Researcher: What surface does this 65-residue minibinder cover on its target, a Streptomyces protein of the pyridoxamine 5'-phosphate oxidase family?

The target sequence is MPIDDHRAIELLTRVGYGRLATSMRAMPFVAPAHHIVEDGAVLLRMHGGFDYHHACNGSVVAYGADNLNTGAAALWSVQFTGTARITEPSEEQVLRFGARPHRIDGQDFRPVHLRIDPQFVTVHTVDYVEEHP

The binder starts as MKELNKAVLLSLGLALYDFYYLGYDKEIIRYFFSKFIKNSSEEQYKLAMEMFDEFVEELEKRRKN

In silico complex, binder last:
């Protein structure tokens, strides 16, 4: 069943990072990004040194975030699509992104930012009982 | 992959990334992937699940899982 967009936005605010996917020549390319949520939009900060952000600008992308690696008994995963646009963050938004990495894959970190207005948001969950041996 | 619509292709990319680079359990990732694309046409869904299974098998040969 479809999940309320407000639930997905709430879950996205619980984590600060996810993965961004774009298509180049019918091939998916995926890179990590930090995100913040503002008024239903998702703002991303990612490394610009590989020019990945240029492939995303003006294109439909997918973004995913989850808690699958946390050991929690209640798992969730959020995924949405939308058109990404390169954007300039305000000073307040820069502060909300927090500390920046020094280097990414051997390059000095070069922050670039994207805005996505989610269009097709879905949330799925799995509950299981975690028992310590 | 050139036969998948864009949204399904991107969802596949996320799932394979999560499996291969983040080391997530393949059964859990397969479940979530299937749910994210469940509203696709029957042809798109079947193709996507076949491609997922084939790519996971190939990635397992690279010995990162």
């Amino acid at each position: 069943m479809p999940i309320d967009d407000h639930r997905a936005i709430e879950l996205l605010t619980r984590v600060g990072y996810g993965r961004l996917a774009t298509s180049m020549r019918a091939m998916p390319f995926v890179a990590p990004a930090h995100h913040i949520v503002e008024d239903g939009a998702v703002l991303l900060r990612m490394h610009g040194g590989f020019d990945y952000h240029h492939a995303c600008n003006g294109s439909v992308v997918a973004y995913g975030a989850d808690n699958l690696n946390t050991g929690a008994a209640a798992l969730w995963s959020v995924q949405f699509t939308g058109t990404a646009r390169i954007t300039e963050p305000s000073e307040e938004q820069v502060l909300r992104f927090g500390a920046r990495p020094h280097r990414i894959d051997g390059q000095d970190f070069r922050p670039v930012h994207l805005r996505i207005d989610p269009q097709f948001v879905t949330v799925h969950t799995v509950d299981y009982v975690e028992e310590h041996p | 992959m050139k036969e998948l619509n864009k949204a399904v292709l991107l969802s596949l990319g996320l799932a394979l990334y999560d499996f291969y680079y983040l080391g997530y359990d393949k059964e859990i990732i397969r479940y979530f992937f299937s749910k994210f694309i469940k509203n696709s046409s029957e042809e798109q869904y079947k193709l996507a699940m076949e491609m997922f299974d084939e790519f996971v098998e190939e990635l397992e040969k690279r010995r990162k899982n």

Modeller: Mostly beta strands and adjoining loops, which it meets with its first two helices. All structures and outcomes here come from computation, with nothing measured experimentally.

Researcher: The first round is L9M+L10M+F36M. Binder L9 rests on target A26 and P28, L10 on A21, T22, S23, V61 and A62, and F36 on S77, V78, Q79, T122 and H124. Is predicted affinity enhanced?

Modeller: No, greatly diminished, with no reliable binding pose. Methionine is hydrophobic but flexible, and may fill these sites less snugly.

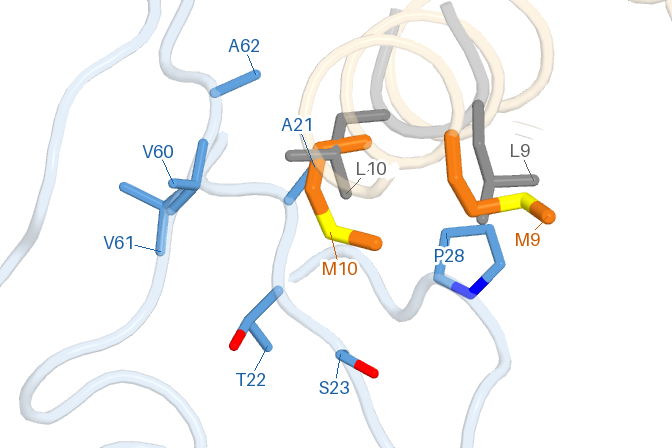
L10M and L9M near target A21, P28 and V61, with old side chains gray, new ones orange and target residues blue. Throughout, dashed lines are the polar contacts of just the one model drawn; the discussion ignores those that don't recur across predictions.

Researcher: In M1V+Y17I, binder M1 has no lasting contact, while Y17 lies against target R19 and V30. How does predicted binding look?

Modeller: Very poor; the binder finds no dependable placement. Isoleucine may lack the reach and flat face of the ring, though M1V could contribute.

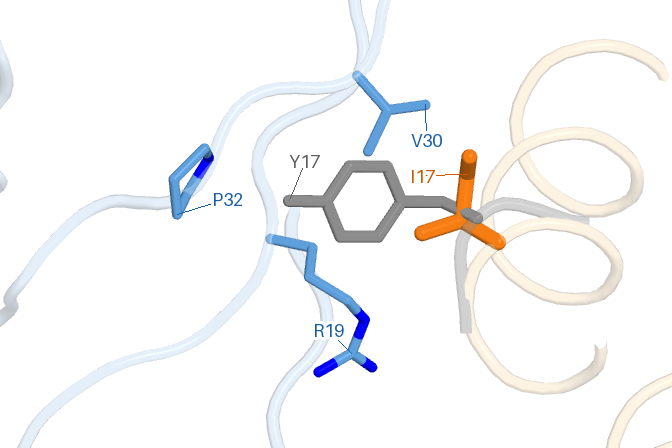
Y17I beside target R19, V30 and P32.

Researcher: M1L+L9S+F36S changes the free first residue, the leucine on target P28 and the ring against H124. Does it compromise predicted recognition?

Modeller: Yes, severely, leaving no credible complex. Small, polar serines probably leave gaps under both helices.

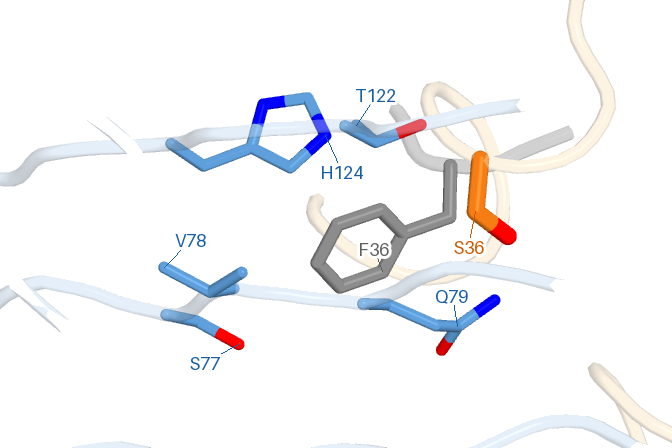
F36S among target S77, Q79, T122 and H124.

Researcher: L10Q+I29V+F32D alters the leucine on target A21, an isoleucine grazing L68, and a ring covering L68, S77 and H124 through V126. Is modelled affinity enhanced?

Modeller: No, sharply diminished, and the pose is uncertain. Burying an amide and a carboxylate in place of hydrocarbon probably costs too much lost hydration.

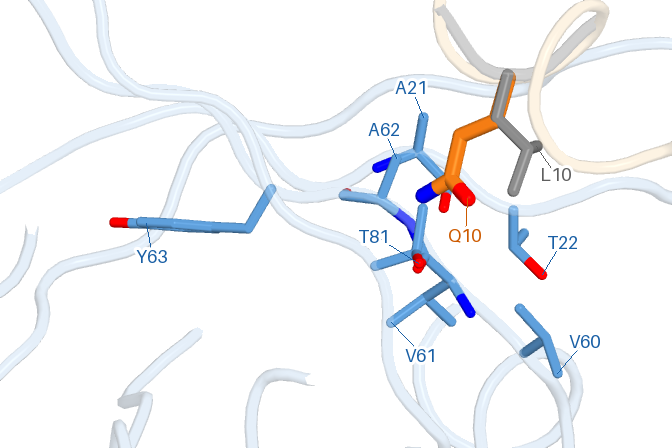
L10Q, overlaid on the earlier pose, near target A21, V61 and A62.

Researcher: With Y31F+F32R, binder Y31 starts against target V126, and F32 on the patch around H124. How does predicted binding look?

Modeller: Poor; it deteriorates. R32 forms a salt bridge with target D66 and a hydrogen bond to S77, but nears the positive R19 and gives up L68, T125 and V126. Binder F31 leaves V126, and F36 loses S77 and V78. The polar gains apparently cannot repay the lost packing.

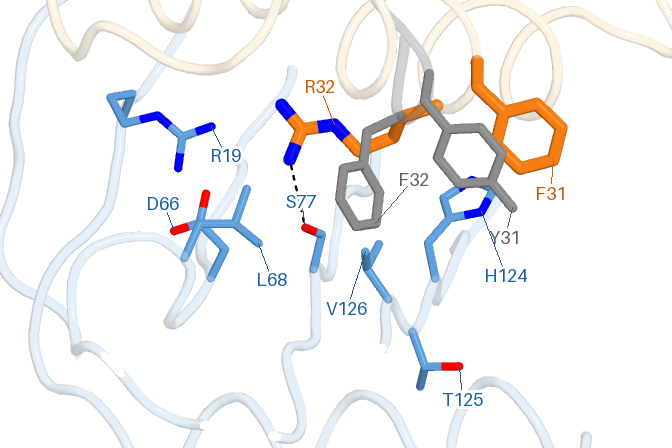
F32R and Y31F with target R19, D66, S77, H124 and V126.

Researcher: D18I+F32K+K38A replaces that same ring, a lysine brushing target H124, and an aspartate paired with R19 but close to the negative D66. Is predicted recognition compromised?

Modeller: Yes, badly, with no trustworthy pose. Losing both the salt bridge and the ring likely outweighs any relief from repulsion.

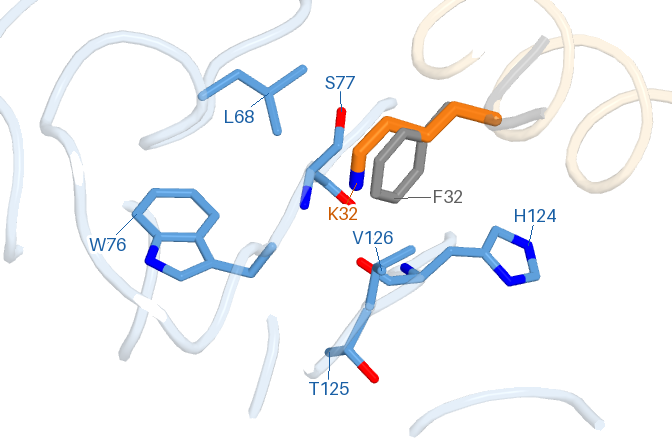
F32K, overlaid on the earlier pose, near target L68, S77 and H124.

Researcher: In L14E+F36Y+K38M, binder L14 sits on target R19, A21, A62 and Q79, F36 on T122 and its neighbours, and K38 at the edge of H124. Is predicted affinity enhanced?

Modeller: No, much diminished, and no convincing complex forms. A charge buried against alanines is a plausible cause, so tyrosine at 36 cannot be judged alone.

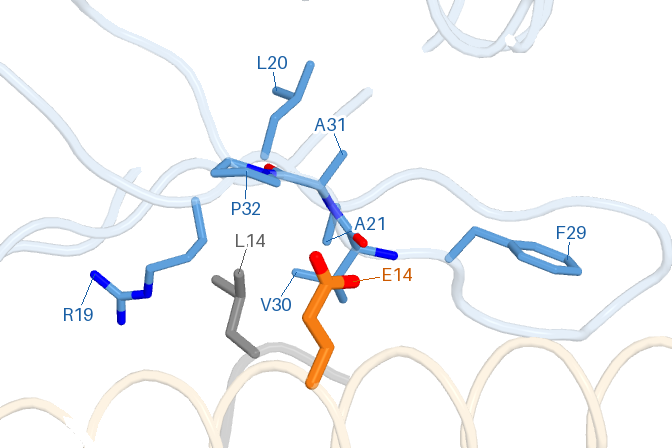
L14E, overlaid on the earlier pose, near target R19, A21 and V30.

Researcher: Y17F+Y24A changes the ring on target R19 and V30, and a loop tyrosine that hydrogen-bonds to D66 and touches L68 and N69. How does modelled binding look?

Modeller: Poor; it weakens. F17 keeps its partners, but A24 only skims L68 and N69. Binder L22 gains a backbone hydrogen bond to N69, and I28 reaches L75 and Y128, seemingly too little to replace the loop tyrosine.

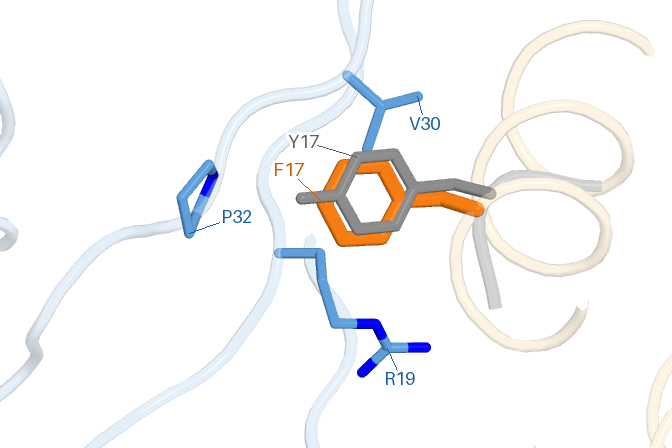
Y17F beside target R19, V30 and P32.

Researcher: L14G+F32N+F36N replaces the leucine on target A21 and A62 and both phenylalanines against H124. Does predicted recognition suffer?

Modeller: Yes, heavily, without a settled pose. Much hydrophobic surface disappears, and glycine may also loosen the first helix.

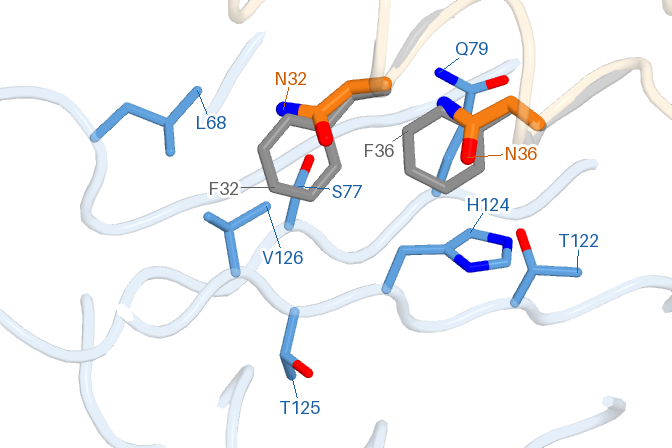
F36N and F32N, overlaid on the earlier pose, near target S77, T122 and H124.

Researcher: K2E+L10K+Y24D changes a lysine without steady contacts, the leucine on target V61 and the tyrosine bonded to D66. Is predicted affinity enhanced?

Modeller: No, drastically diminished, with the placement unresolved. K10 would bury a charge, and D24 could repel target D66.

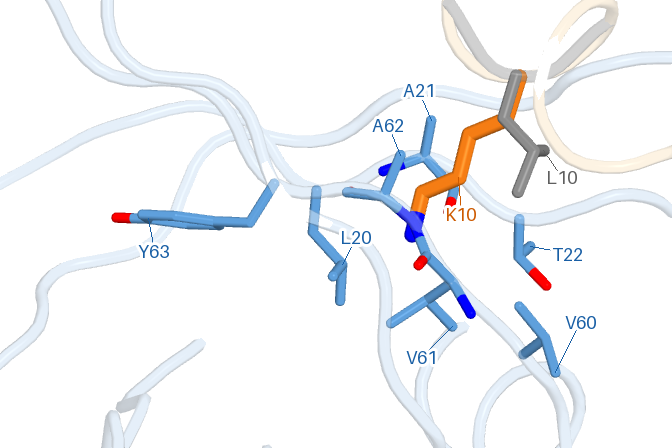
L10K, overlaid on the earlier pose, near target A21, V61 and A62.

Researcher: In K6E+E27D+F36H, binder K6 leans on target V60 and hydrogen-bonds to its backbone, E27 has no steady partner, and F36 covers S77, Q79 and T122. How does predicted binding look?

Modeller: Promising: it improves, and this becomes the running best. H36 keeps the ring's packing and adds hydrogen bonds to target S77 and T122, while binder I28 and F32 reach L75. E6 loses the V60 bond and D27 stays clear. A polar ring suiting those hydroxyls is the likeliest explanation, though it is not isolated.

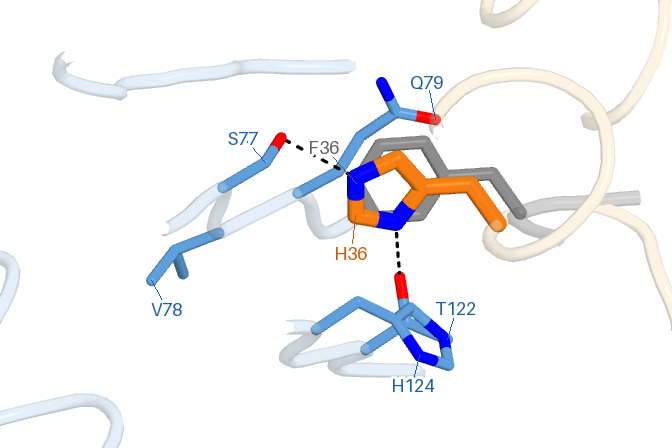
F36H among target S77, V78, Q79, T122 and H124.

Researcher: F33L+F55M+K64N involves binder residues in the second and third helices, none steadily touching the target. Is predicted recognition compromised?

Modeller: Yes, it falls below the running best. The replacements stay off the target too, and binder D18 gains packing on R19. Contacts do not explain the decline; perhaps the phenylalanines support the binder's fold.

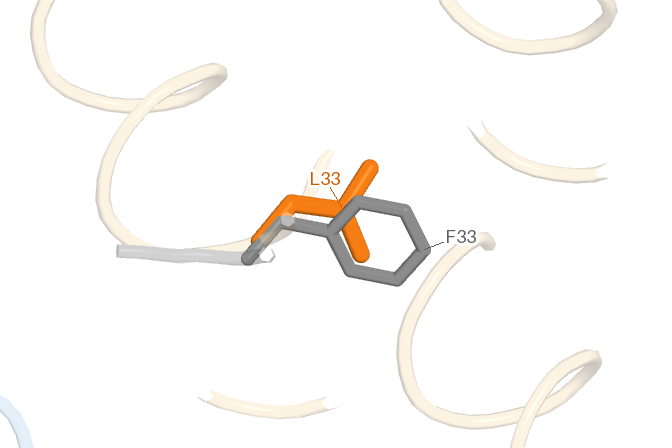
F33L, with no target residue near enough to draw.

Researcher: In E6K+Y21I+K38E, binder E6 just grazes target S23 and V60, Y21 has no regular partner, and K38 brushes H124. Is modelled affinity enhanced?

Modeller: Yes, enhanced, giving a new running best. K6 regains its packing and hydrogen bond at V60, plausibly because lysine can donate to a backbone carbonyl and glutamate cannot. I21 and E38 add no contacts, and binder Y24 loses its packing on D66. The credit remains unseparated.

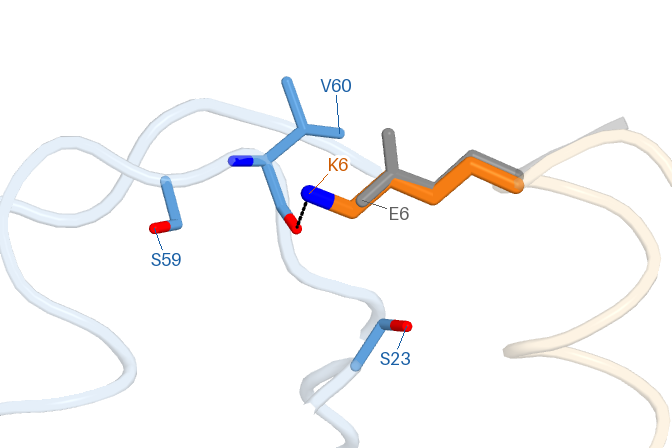
E6K near target S23, S59 and V60.

Researcher: Y17F+L22Y+E38M alters the ring on target R19 and V30, a leucine also on R19, and the glutamate skimming H124. How does predicted binding look?

Modeller: Unremarkable, about unchanged, so the running best stands. Each replacement keeps the same partners, and binder D18 adds packing on R19. The hydroxyl at 17 seems dispensable, which supports blaming Y24A for the earlier decline.

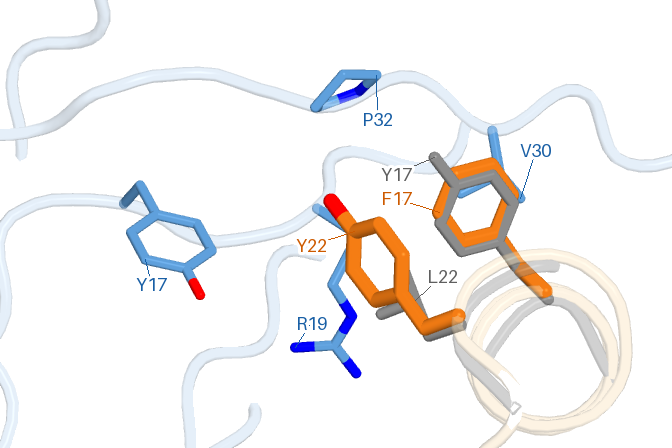
Binder Y17F and L22Y near target R19, V30, P32 and the target's own Y17.

Researcher: L9F+L22P replaces the leucine on target A26 and P28 and the one on R19. Does it compromise predicted recognition?

Modeller: Yes, greatly. F9 additionally reaches target M27, but P22 loses R19. Proline may distort the end of the first helix, although the bulkier F9 could share the blame.

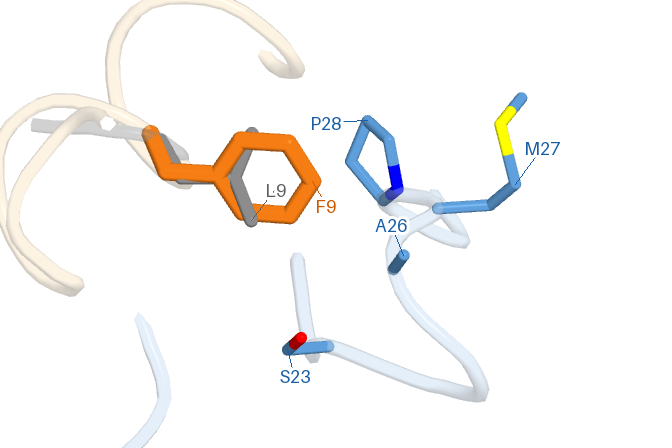
L9F beside target A26, M27 and P28.

Researcher: In A7I+D18E+K35Y, binder A7 scarcely meets target T81, D18 pairs with R19, and K35 lies on H124, hydrogen-bonding to it through its backbone. Is predicted affinity enhanced?

Modeller: No, greatly diminished. I7 presses on target T81 and F120, E18 keeps the salt bridge, still near D66, and binder Y24 regains packing on D66. However, Y35 loses the backbone bond and F32 leaves T125. Added bulk may shift the helices, though these contacts hardly explain so large a drop.

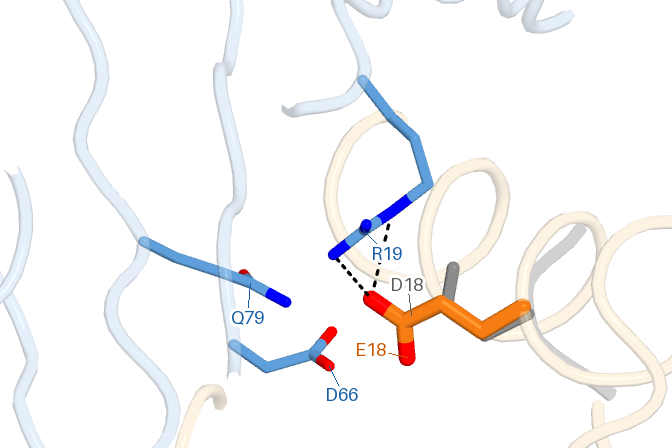
D18E with target R19, D66 and Q79.

Researcher: E3D+M51Y changes binder residues near the N terminus and in the third helix, neither steadily touching the target. How does predicted binding look?

Modeller: Promising: it improves, and both substitutions are kept. Neither new residue contacts the target, but binder M1 now rests on P28 and forms a backbone-to-backbone hydrogen bond with A26. The effect seems indirect, perhaps a repositioned N terminus.

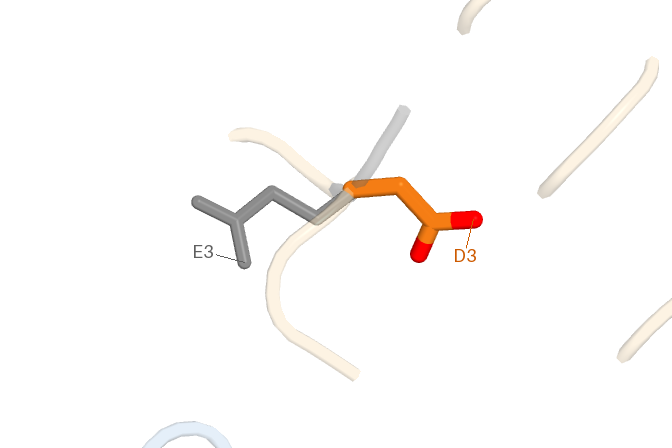
E3D, with no target residue within drawing range.

Researcher: Which design is best overall?

Modeller: That one, carrying E3D+Y21I+E27D+F36H+K38E+M51Y relative to the start. Its modelled interface is confident, and its predicted binding is far better than the starting design's.

Its sequence is MKDLNKAVLLSLGLALYDFYILGYDKDIIRYFFSKHIENSSEEQYKLAMEYFDEFVEELEKRRKN

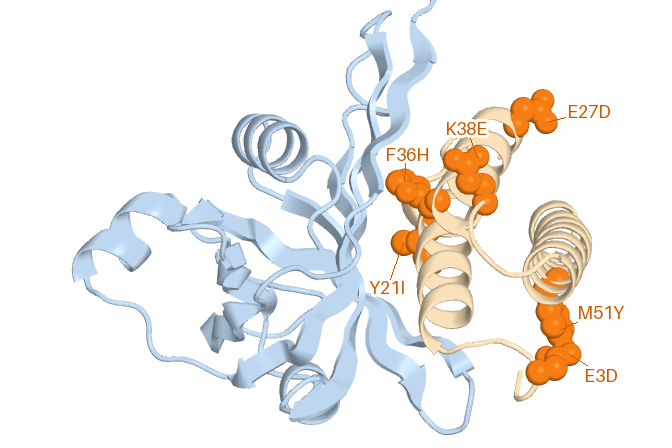
The whole final complex, target pale blue and binder pale orange, with side chains that differ from the start as orange spheres.

Researcher: What does this target want from a binder?

Modeller: The predictions favor leucines at binder positions 9, 10 and 14, covering target P28, A21 and A62, and an aromatic ring at 17 over R19 and V30. Polar support comes from binder K6 at the V60 backbone, S11 at Q79 and D18 at R19, while leucine or tyrosine at 22 also covers R19. Farther along, they favor tyrosine at 24 by target D66 and L68, phenylalanine at 32 across L68 and H124 through V126, lysine at 35 on H124, and histidine at 36 bonding to S77 and T122.

They disfavor charged or small polar residues at 10, 14 and 32, shrinking 24, proline at 22, and added bulk at 7 and 35 together. Since every round combines substitutions, these preferences for individual positions remain inferences.